A glutamate projecting from an exposed β-strand was the most distinctive residue of this site on the target, a PaaI family thioesterase from Gemmatimonadetes.

Target sequence: MSEALQERYAPESICFGCGPANPEGLRLRSFPAADDGHEVVAEWTPGPNHRSFPGMLNGGIIGTLLDCQCNWCAAHYFMRTRGLDHPPVTVTAEYTVRLRKPTPSDGPLQLRARIAEAGERKVVVEAELLSGGECTATCSGTFVAIKEGHLAHGTR

Starting minibinder, 63 residues: NDDYDDEGDNGLRARVFLLDEKGKQLRYKYYRGPKDPIRNMLDVLEKHKKDKRIVRAILKVSR

Folding the sequences together gives this model.
């Protein structure tokens, strides 16, 4: 089985969105998708406790998934471009989620995120949520690498 | 977000990389549906013209 970024670099994380060690969390699993380290993808399937209305995924759950996907895109980008063995800690400076249309809660969803712009410590990440090939939500955010070269923890 | 809206998207992608003398990526910009990728690269260079660490620019154009 292929190993997700969260499993490889944050196996003890209890983050609600993507922590592998949180049995009550969403456990988002993100994978590199482009050779240059600028893109990550994920697939995630809603459970019964994630609904807003019958058959519809809660907007807050969508926001959580997109925030984590973007942060892992940023962290992976910085690890790759700085030549590190472990991603640095990133923090969300801001992000905007746009709920374009209802997201069904009865099947798998795909997430994609890519670097839209990058400076030395700051990146803009753009992401989308897809259901059945249709984009139902988008995200754009700014993420900042903090200056801590040897953090053994402090990821999602 | 531009990735959601395919209106005006010609199917091309442009990526601009500005590097230092050691090959470290200092700046990056992604363009969806670029009309003039060379102009896009020149705009990124102009925006960062005071950063004397920049010694190389790479433009990659793809589908």
């Amino acid at each position: 089985m292929s190993e997700a970024l969260q499993e490889r670099y944050a196996p003890e994380s209890i983050c609600f969105g993507c922590g592998p060690a949180n049995p009550e969390g969403l456990r988002l699993r993100s994978f590199p998708a482009a050779d240059d380290g600028h893109e990550v993808v994920a697939e995630w399937t809603p459970g019964p406790n994630h609904r807003s209305f019958p058959g519809m995924l809660n907007g807050g759950i969508i926001g959580t998934l997109l925030d984590c996907q973007c942060n892992w895109c940023a962290a992976h980008y910085f690890m790759r471009t700085r030549g590190l063995d472990h991603p640095p800690v990133t923090v969300t400076a801001e992000y905007t989620v746009r709920l374009r249309k209802p997201t069904p809660s009865d099947g798998p969803l795909q997430l994609r995120a890519r670097i839209a712009e990058a400076g030395e410590r700051k990146v803009v990440v753009e992401a989308e949520l897809l259901s059945g090939g249709e984009c139902t939500a988008t995200c754009s955010g700014t993420f900042v690498a903090i200056k801590e070269g040897h953090l053994a923890h402090g990821t999602r | 977000n531009d990735d959601y809206d395919d209106e005006g998207d010609n199917g091309l992608r442009a990526r601009v990389f500005l590097l230092d003398e050691k090959g470290k990526q200092l700046r990056y910009k992604y363009y969806r549906g670029p009309k003039d990728p060379i102009r896009n690269m020149l705009d990124v260079l102009e925006k960062h013209k005071k950063d004397k660490r920049i010694v190389r620019a790479i433009l990659k154009v793809s589908r």

All structures and binding effects described here were computed, and experiments would be needed to confirm them.

The binder's second strand paired with that target strand through backbone hydrogen bonds, from binder Tyr28 to target Ala118 and from binder Tyr30 to target Ala116. The target's glutamate, Glu117, formed salt bridges with binder Lys29 and Lys47. Just before the paired strand, binder Gln25 reached target His38 and Tyr77, while the binder's N-terminal loop lay against target Arg100, Cys135 and Thr138.

## Variant 1: Lys47 to Gln

Changing Lys47 to Gln in the binder's helix left the score about level with the starting design. The salt bridge to target Glu117 disappeared, and glutamine found no lasting contact in its place. That bridge therefore seemed dispensable, perhaps because binder Lys29 also paired with Glu117. The starting sequence remained the working design.

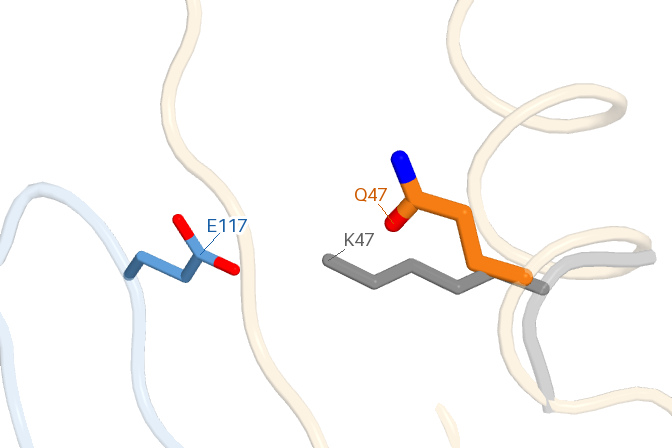
Lys47 to Gln beside target Glu117, with the old side chain gray, the new one orange and the target's residues blue. Each close-up shows one of several predicted models, with close polar atoms joined by dashes; a bond that most other predictions lack is treated as absent in the text.

## Variant 2: Arg15 to Gly

The mutation Arg15 to Gly, in the binder's first strand, was far inferior by the score. Arginine had only grazed target Asp36, yet the variant could not be placed reliably on the target. So light a contact hardly explained the loss; glycine may instead have destabilized the binder's sheet.

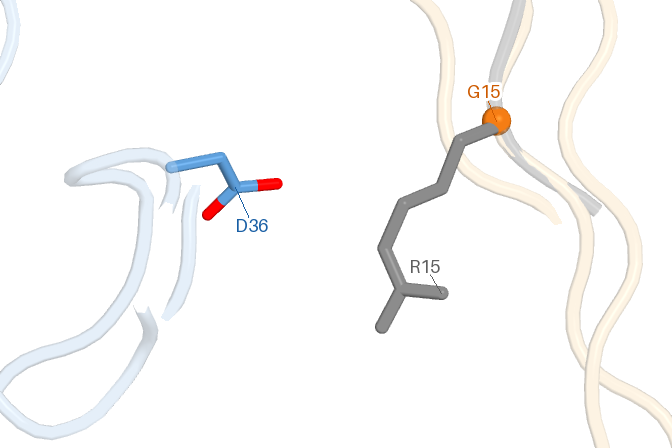
Arg15 to Gly near target Asp36, with the variant laid onto the earlier design's pose.

## Variant 3: Gln25 to Phe

With the loop mutation Gln25 to Phe, the binder was predicted to bind much more weakly. Glutamine had hydrogen-bonded to target His38 and Tyr77 and rested against the tyrosine. Phenylalanine's bulky ring could not supply those bonds, which may be why no convincing binding arrangement emerged.

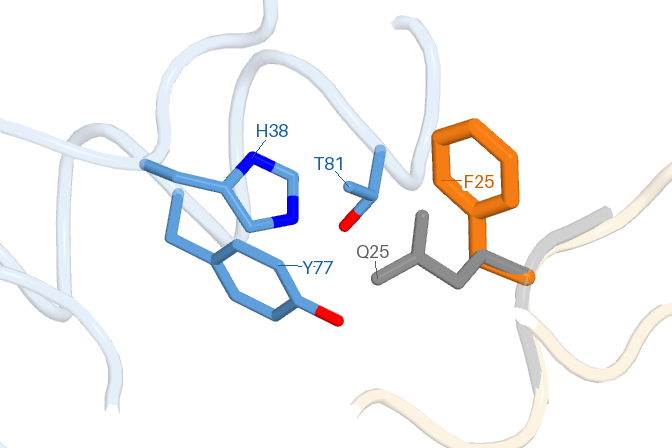
Gln25 to Phe with target His38, Tyr77 and Thr81.

## Variant 4: Val44 to Tyr

Val44 to Tyr, in the binder's helix, was superior by the score. Valine had made no persistent contact, whereas the longer tyrosine just reached target Glu117 and Ala118. The ring may have filled space at the rim of the interface or supported the binder's fold, but such faint contacts left the cause uncertain. This variant became the working design.

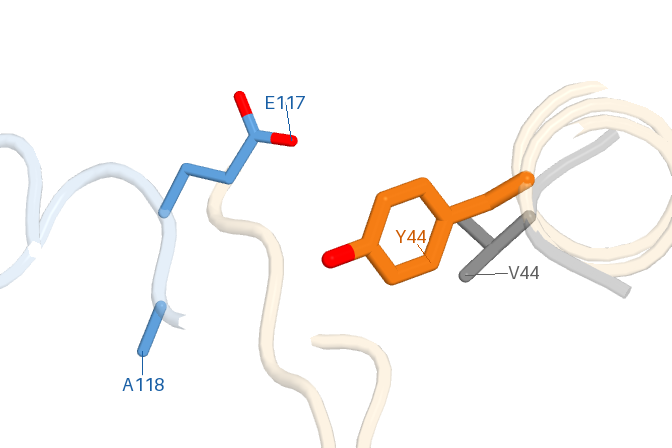
Val44 to Tyr beside target Glu117 and Ala118.

## Variant 5: Leu26 to Lys

In the binder's second strand, Leu26 to Lys gave a variant predicted to bind more weakly. Leucine had brushed target Ala118, Gly119 and Glu120. Lysine settled against Glu120 and formed a salt bridge with it, while the bridge from binder Lys47 to target Glu117 was lost. Since that bridge had seemed dispensable earlier, the cost may have come from losing leucine's hydrophobic support of the binder. A new salt bridge was no guarantee of improvement.

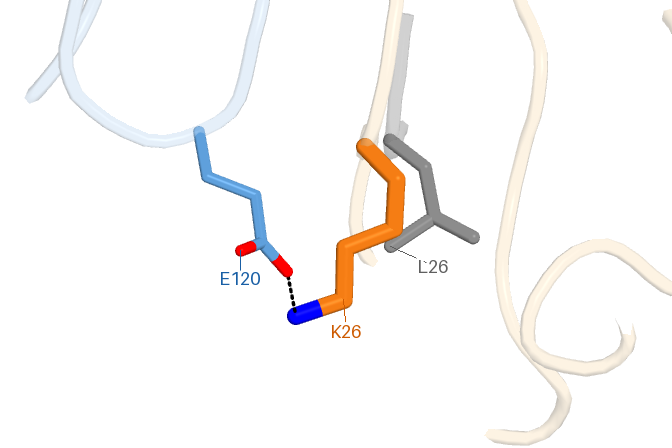
Leu26 to Lys next to target Glu120.

## Variant 6: Gln25 to Glu

Gln25 to Glu, in the binder's loop, was far superior by the score. In the working design, glutamine had hydrogen-bonded to target His38 and Tyr77 and lain against Thr81. Glutamate kept all of this and also pressed against Tyr77. With nearly the same shape but a negative charge, it probably accepted stronger hydrogen bonds from the histidine and the tyrosine hydroxyl. Glu25 joined Tyr44 in the working design.

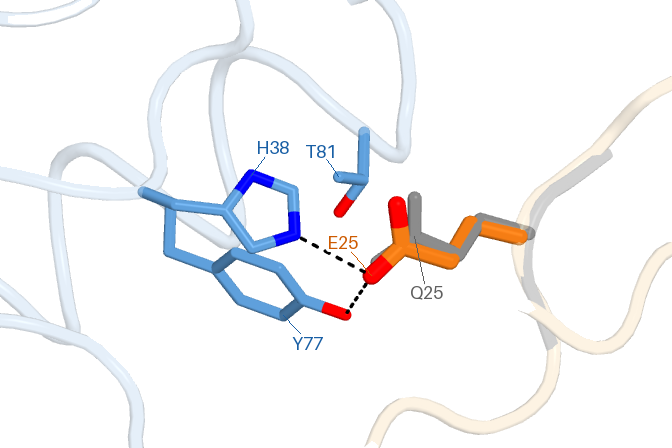
Gln25 to Glu among target His38, Tyr77 and Thr81.

## Variant 7: Glu25 to Gly

The binder carrying Glu25 to Gly was predicted to bind far more weakly. Removing the side chain took away the hydrogen bonds to target His38 and Tyr77 and the packing against Tyr77 and Thr81, and the binder's placement became uncertain. This suggested that the side chain served as an anchor, although a more flexible loop could also have contributed.

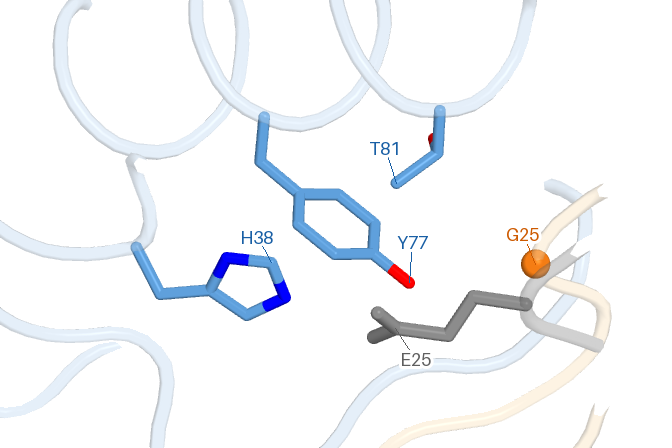
Glu25 to Gly with target His38, Tyr77 and Thr81.

## Variant 8: Tyr30 to Trp

The score was essentially unchanged by Tyr30 to Trp in the binder's second strand. Both rings lay against target Arg114 and Ala116, and the backbone hydrogen bond to Ala116 persisted. Elsewhere, binder Tyr4 lost its contact with target Cys135. The position apparently had room for a larger aromatic ring without profiting from it, and the working design kept Tyr30.

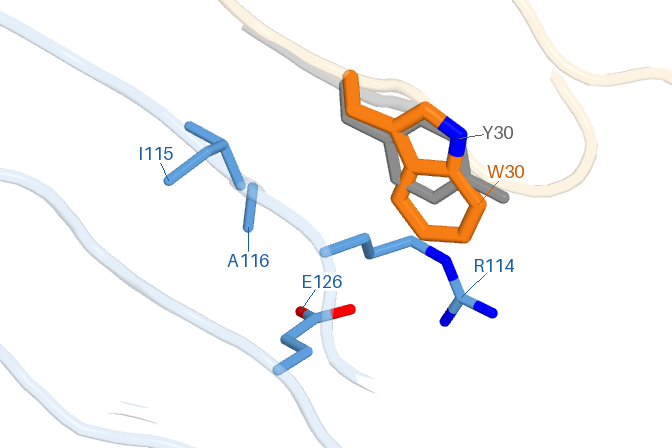
Tyr30 to Trp with target Arg114, Ile115, Ala116 and Glu126.

## Variant 9: Tyr28 to Lys

Tyr28 to Lys, on the same binder strand, proved far inferior by the score. Tyrosine had nestled against target His38, Ile115 and Ala116 while its backbone bonded to Ala118. The variant adopted a different pose, in which lysine had no stable contact with the target. A flexible, charged chain seemed a poor substitute for the broad ring that had covered this patch.

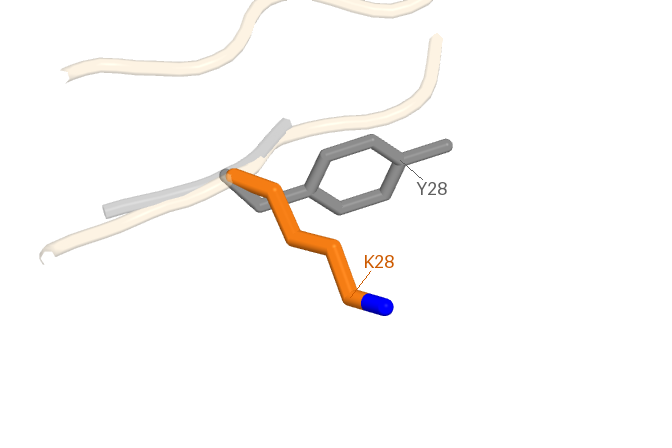
Tyr28 to Lys, with the old binder laid onto the new pose and no target residue close enough to be drawn.

## Variant 10: Tyr28 to Arg

After the mutation Tyr28 to Arg, the binder was predicted to bind much more weakly. No dependable complex emerged to replace the one in which tyrosine met target His38, Ile115 and Ala116. Even arginine's flat guanidinium group apparently could not stand in for the ring. As both replacements were positive, the cost of adding charge could not be separated from that of losing aromatic packing.

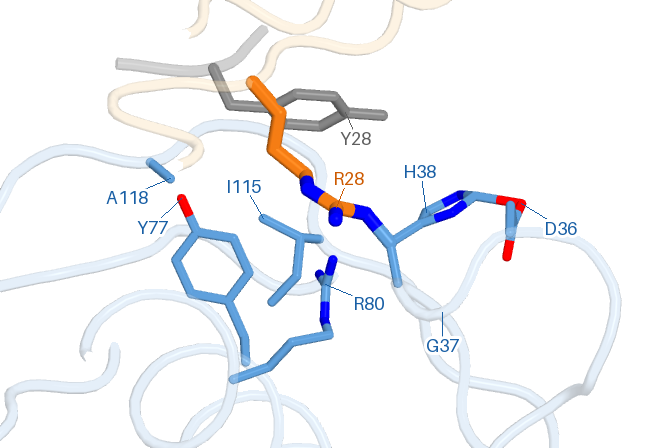
Tyr28 to Arg amid target residues including His38, Tyr77, Arg80, Ile115 and Ala118.

## Variant 11: Lys29 to Asp

Changing Lys29 to Asp, between the two tyrosines of the binder's second strand, made the variant far inferior by the score. Lysine had lain along target Glu117 and formed a salt bridge with it; with aspartate, the binder had no well-defined position. The charge reversal probably turned attraction into repulsion in the middle of the strand pairing.

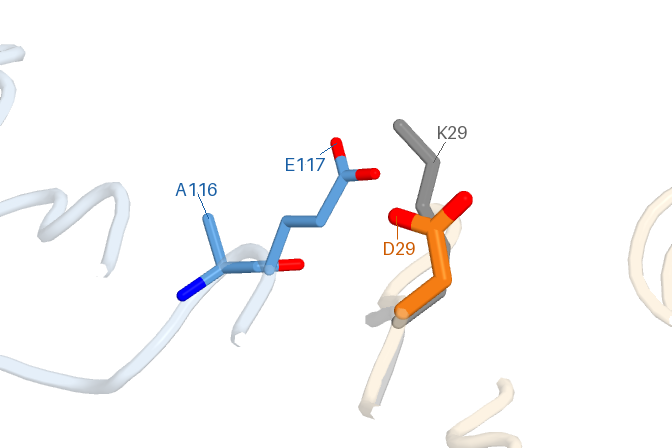
Lys29 to Asp near target Ala116 and Glu117, with the variant laid onto the earlier design's pose.

## Variant 12: Lys29 to Asn

The binder with Lys29 to Asn was predicted to bind far more weakly. Asparagine still touched target Glu117 but formed no salt bridge, so avoiding repulsion did not appear sufficient. Binder Tyr4 also parted from target Cys135, but that had happened without penalty with Tyr30 to Trp, making the missing charge the likelier cause.

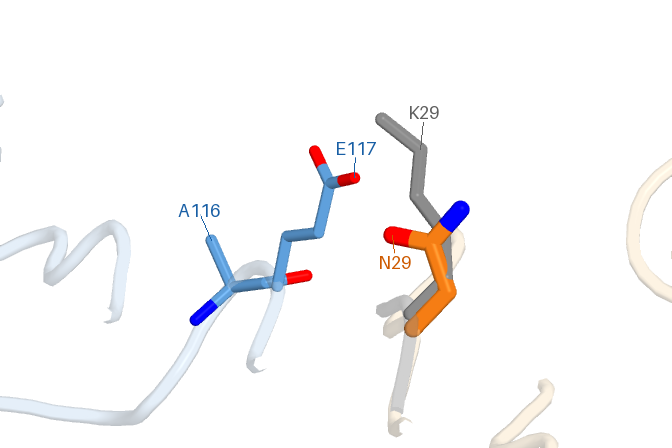
Lys29 to Asn beside target Ala116 and Glu117.

## Variant 13: Lys29 to His

By the score, the binder mutation Lys29 to His was far inferior to the working design. Histidine stayed against target Glu117 without a salt bridge, and binder Tyr4 again lost target Cys135. Histidine is shorter than lysine and mostly uncharged at neutral pH. Together, the three replacements suggested that this position needed a positive charge with enough reach.

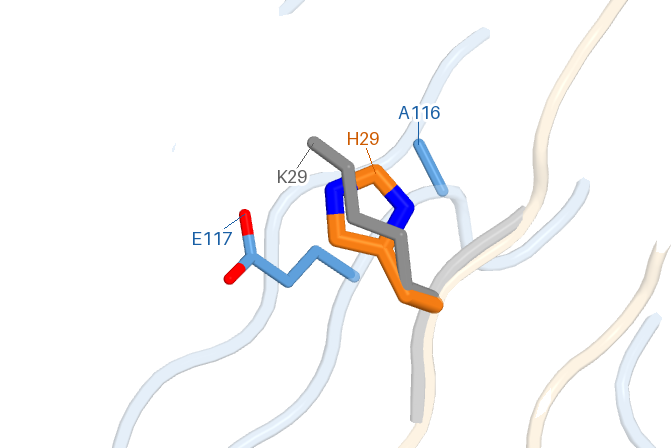
Lys29 to His beside target Ala116 and Glu117.

## Variant 14: Asp2 to Trp

In the binder's N-terminal loop, Asp2 to Trp made little difference to the score. Aspartate's salt bridge to target Arg100 gave way to packing across target Arg112 to Arg114 and Glu126 to Glu128, with a backbone hydrogen bond to Glu128. Binder Tyr30 gained a hydrogen bond to target Arg114, while binder Tyr4 lost target Cys135. Gains and losses may have cancelled, or contacts from a flexible terminus may have counted for little. The mutation was not carried forward.

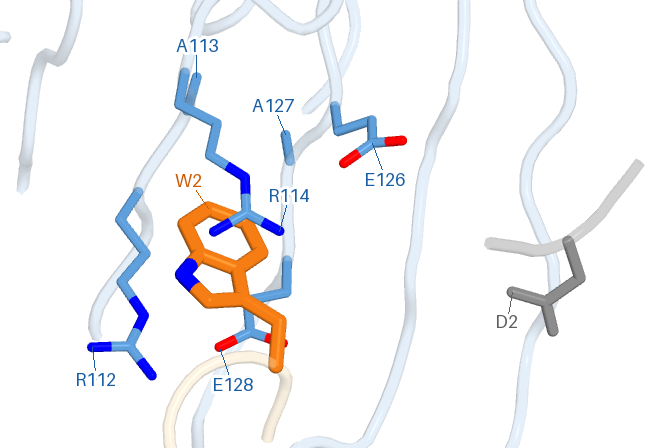
Asp2 to Trp with target Arg112 to Arg114 and Glu126 to Glu128, the old binder laid onto the new pose.

## Variant 15: Asp2 to Val

With Asp2 to Val, the binder was predicted to bind about as tightly as the working design. Valine gave up the bridge to target Arg100 and made no consistent contact of its own, and binder Tyr4 lost target Cys135. Because nothing visibly compensated this time, position 2 probably contributed little. The working design retained Asp2.

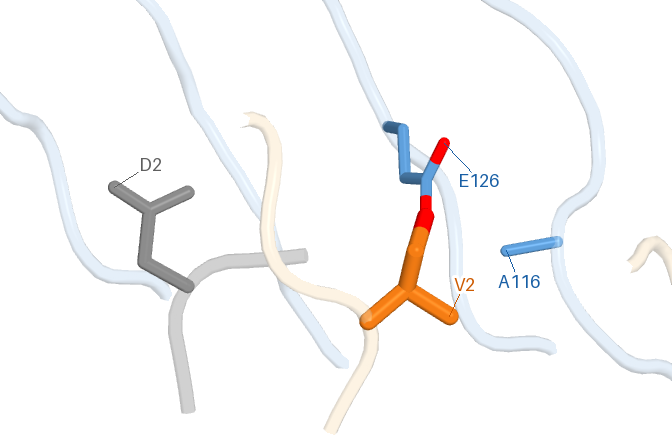
Asp2 to Val with target Ala116 and Glu126, the old binder laid onto the new pose.

## Variant 16: Glu25 to Asp

Glu25 to Asp, in the loop before the binder's second strand, was far inferior by the score. Aspartate kept the contact with target Thr81 but lost the hydrogen bonds to His38 and Tyr77 and the packing against Tyr77. A new contact between binder Leu26 and target Glu120 did not make up the difference. The charge was the same, so a side chain shorter by one methylene probably could not reach its partners.

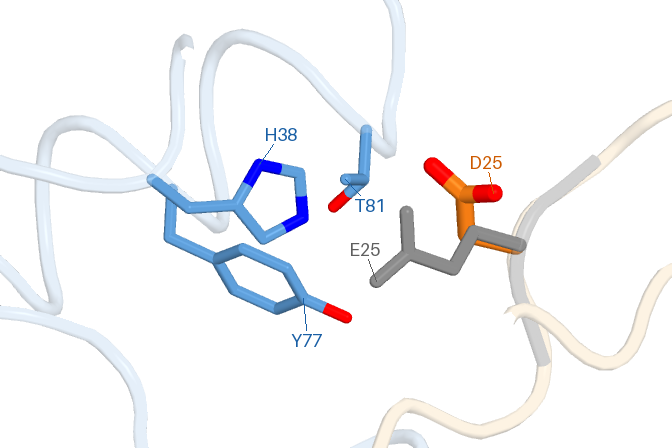
Glu25 to Asp with target His38, Tyr77 and Thr81.

## What this target wants from a binder

The best design overall was variant 6, which combined Val44 to Tyr with Gln25 to Glu. It was predicted to bind far more tightly than the starting design, and its interface was modelled with confidence.

Final sequence: NDDYDDEGDNGLRARVFLLDEKGKELRYKYYRGPKDPIRNMLDYLEKHKKDKRIVRAILKVSR

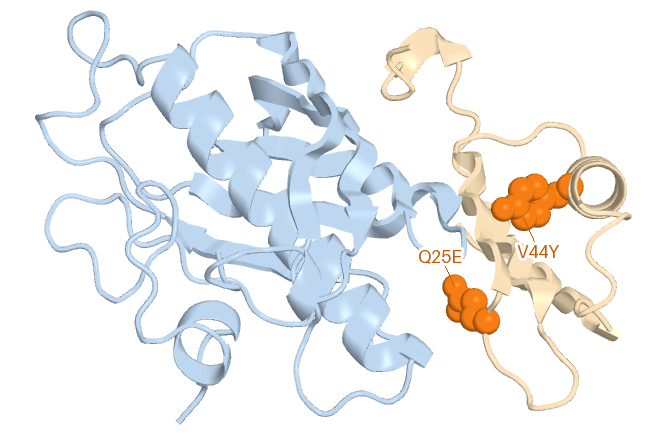
The whole final complex, with the target pale blue, the binder pale orange and the changed side chains, Glu25 and Tyr44, as orange spheres.

The predictions favored a binder strand paired with the backbone of target Ala116 and Ala118. On that strand, they favored tyrosine at position 28 against target His38, Ile115 and Ala116, lysine at 29 to pair with target Glu117, and an aromatic ring at 30, either tyrosine or tryptophan, over target Arg114. At binder position 25 they preferred a hydrogen-bond acceptor long enough to reach target His38 and Tyr77, with glutamate the best of those tried. Around this core they favored binder Tyr44, Leu26 and Arg15, the last of which formed a salt bridge with target Asp36 in the final model.

Binder positions 2 and 47 tolerated the changes tested, even at the cost of a salt bridge. The predictions argued against a short or purely hydrophobic residue at 25, lysine at 26, a positive side chain at 28, a neutral or negative one at 29, and glycine at 15.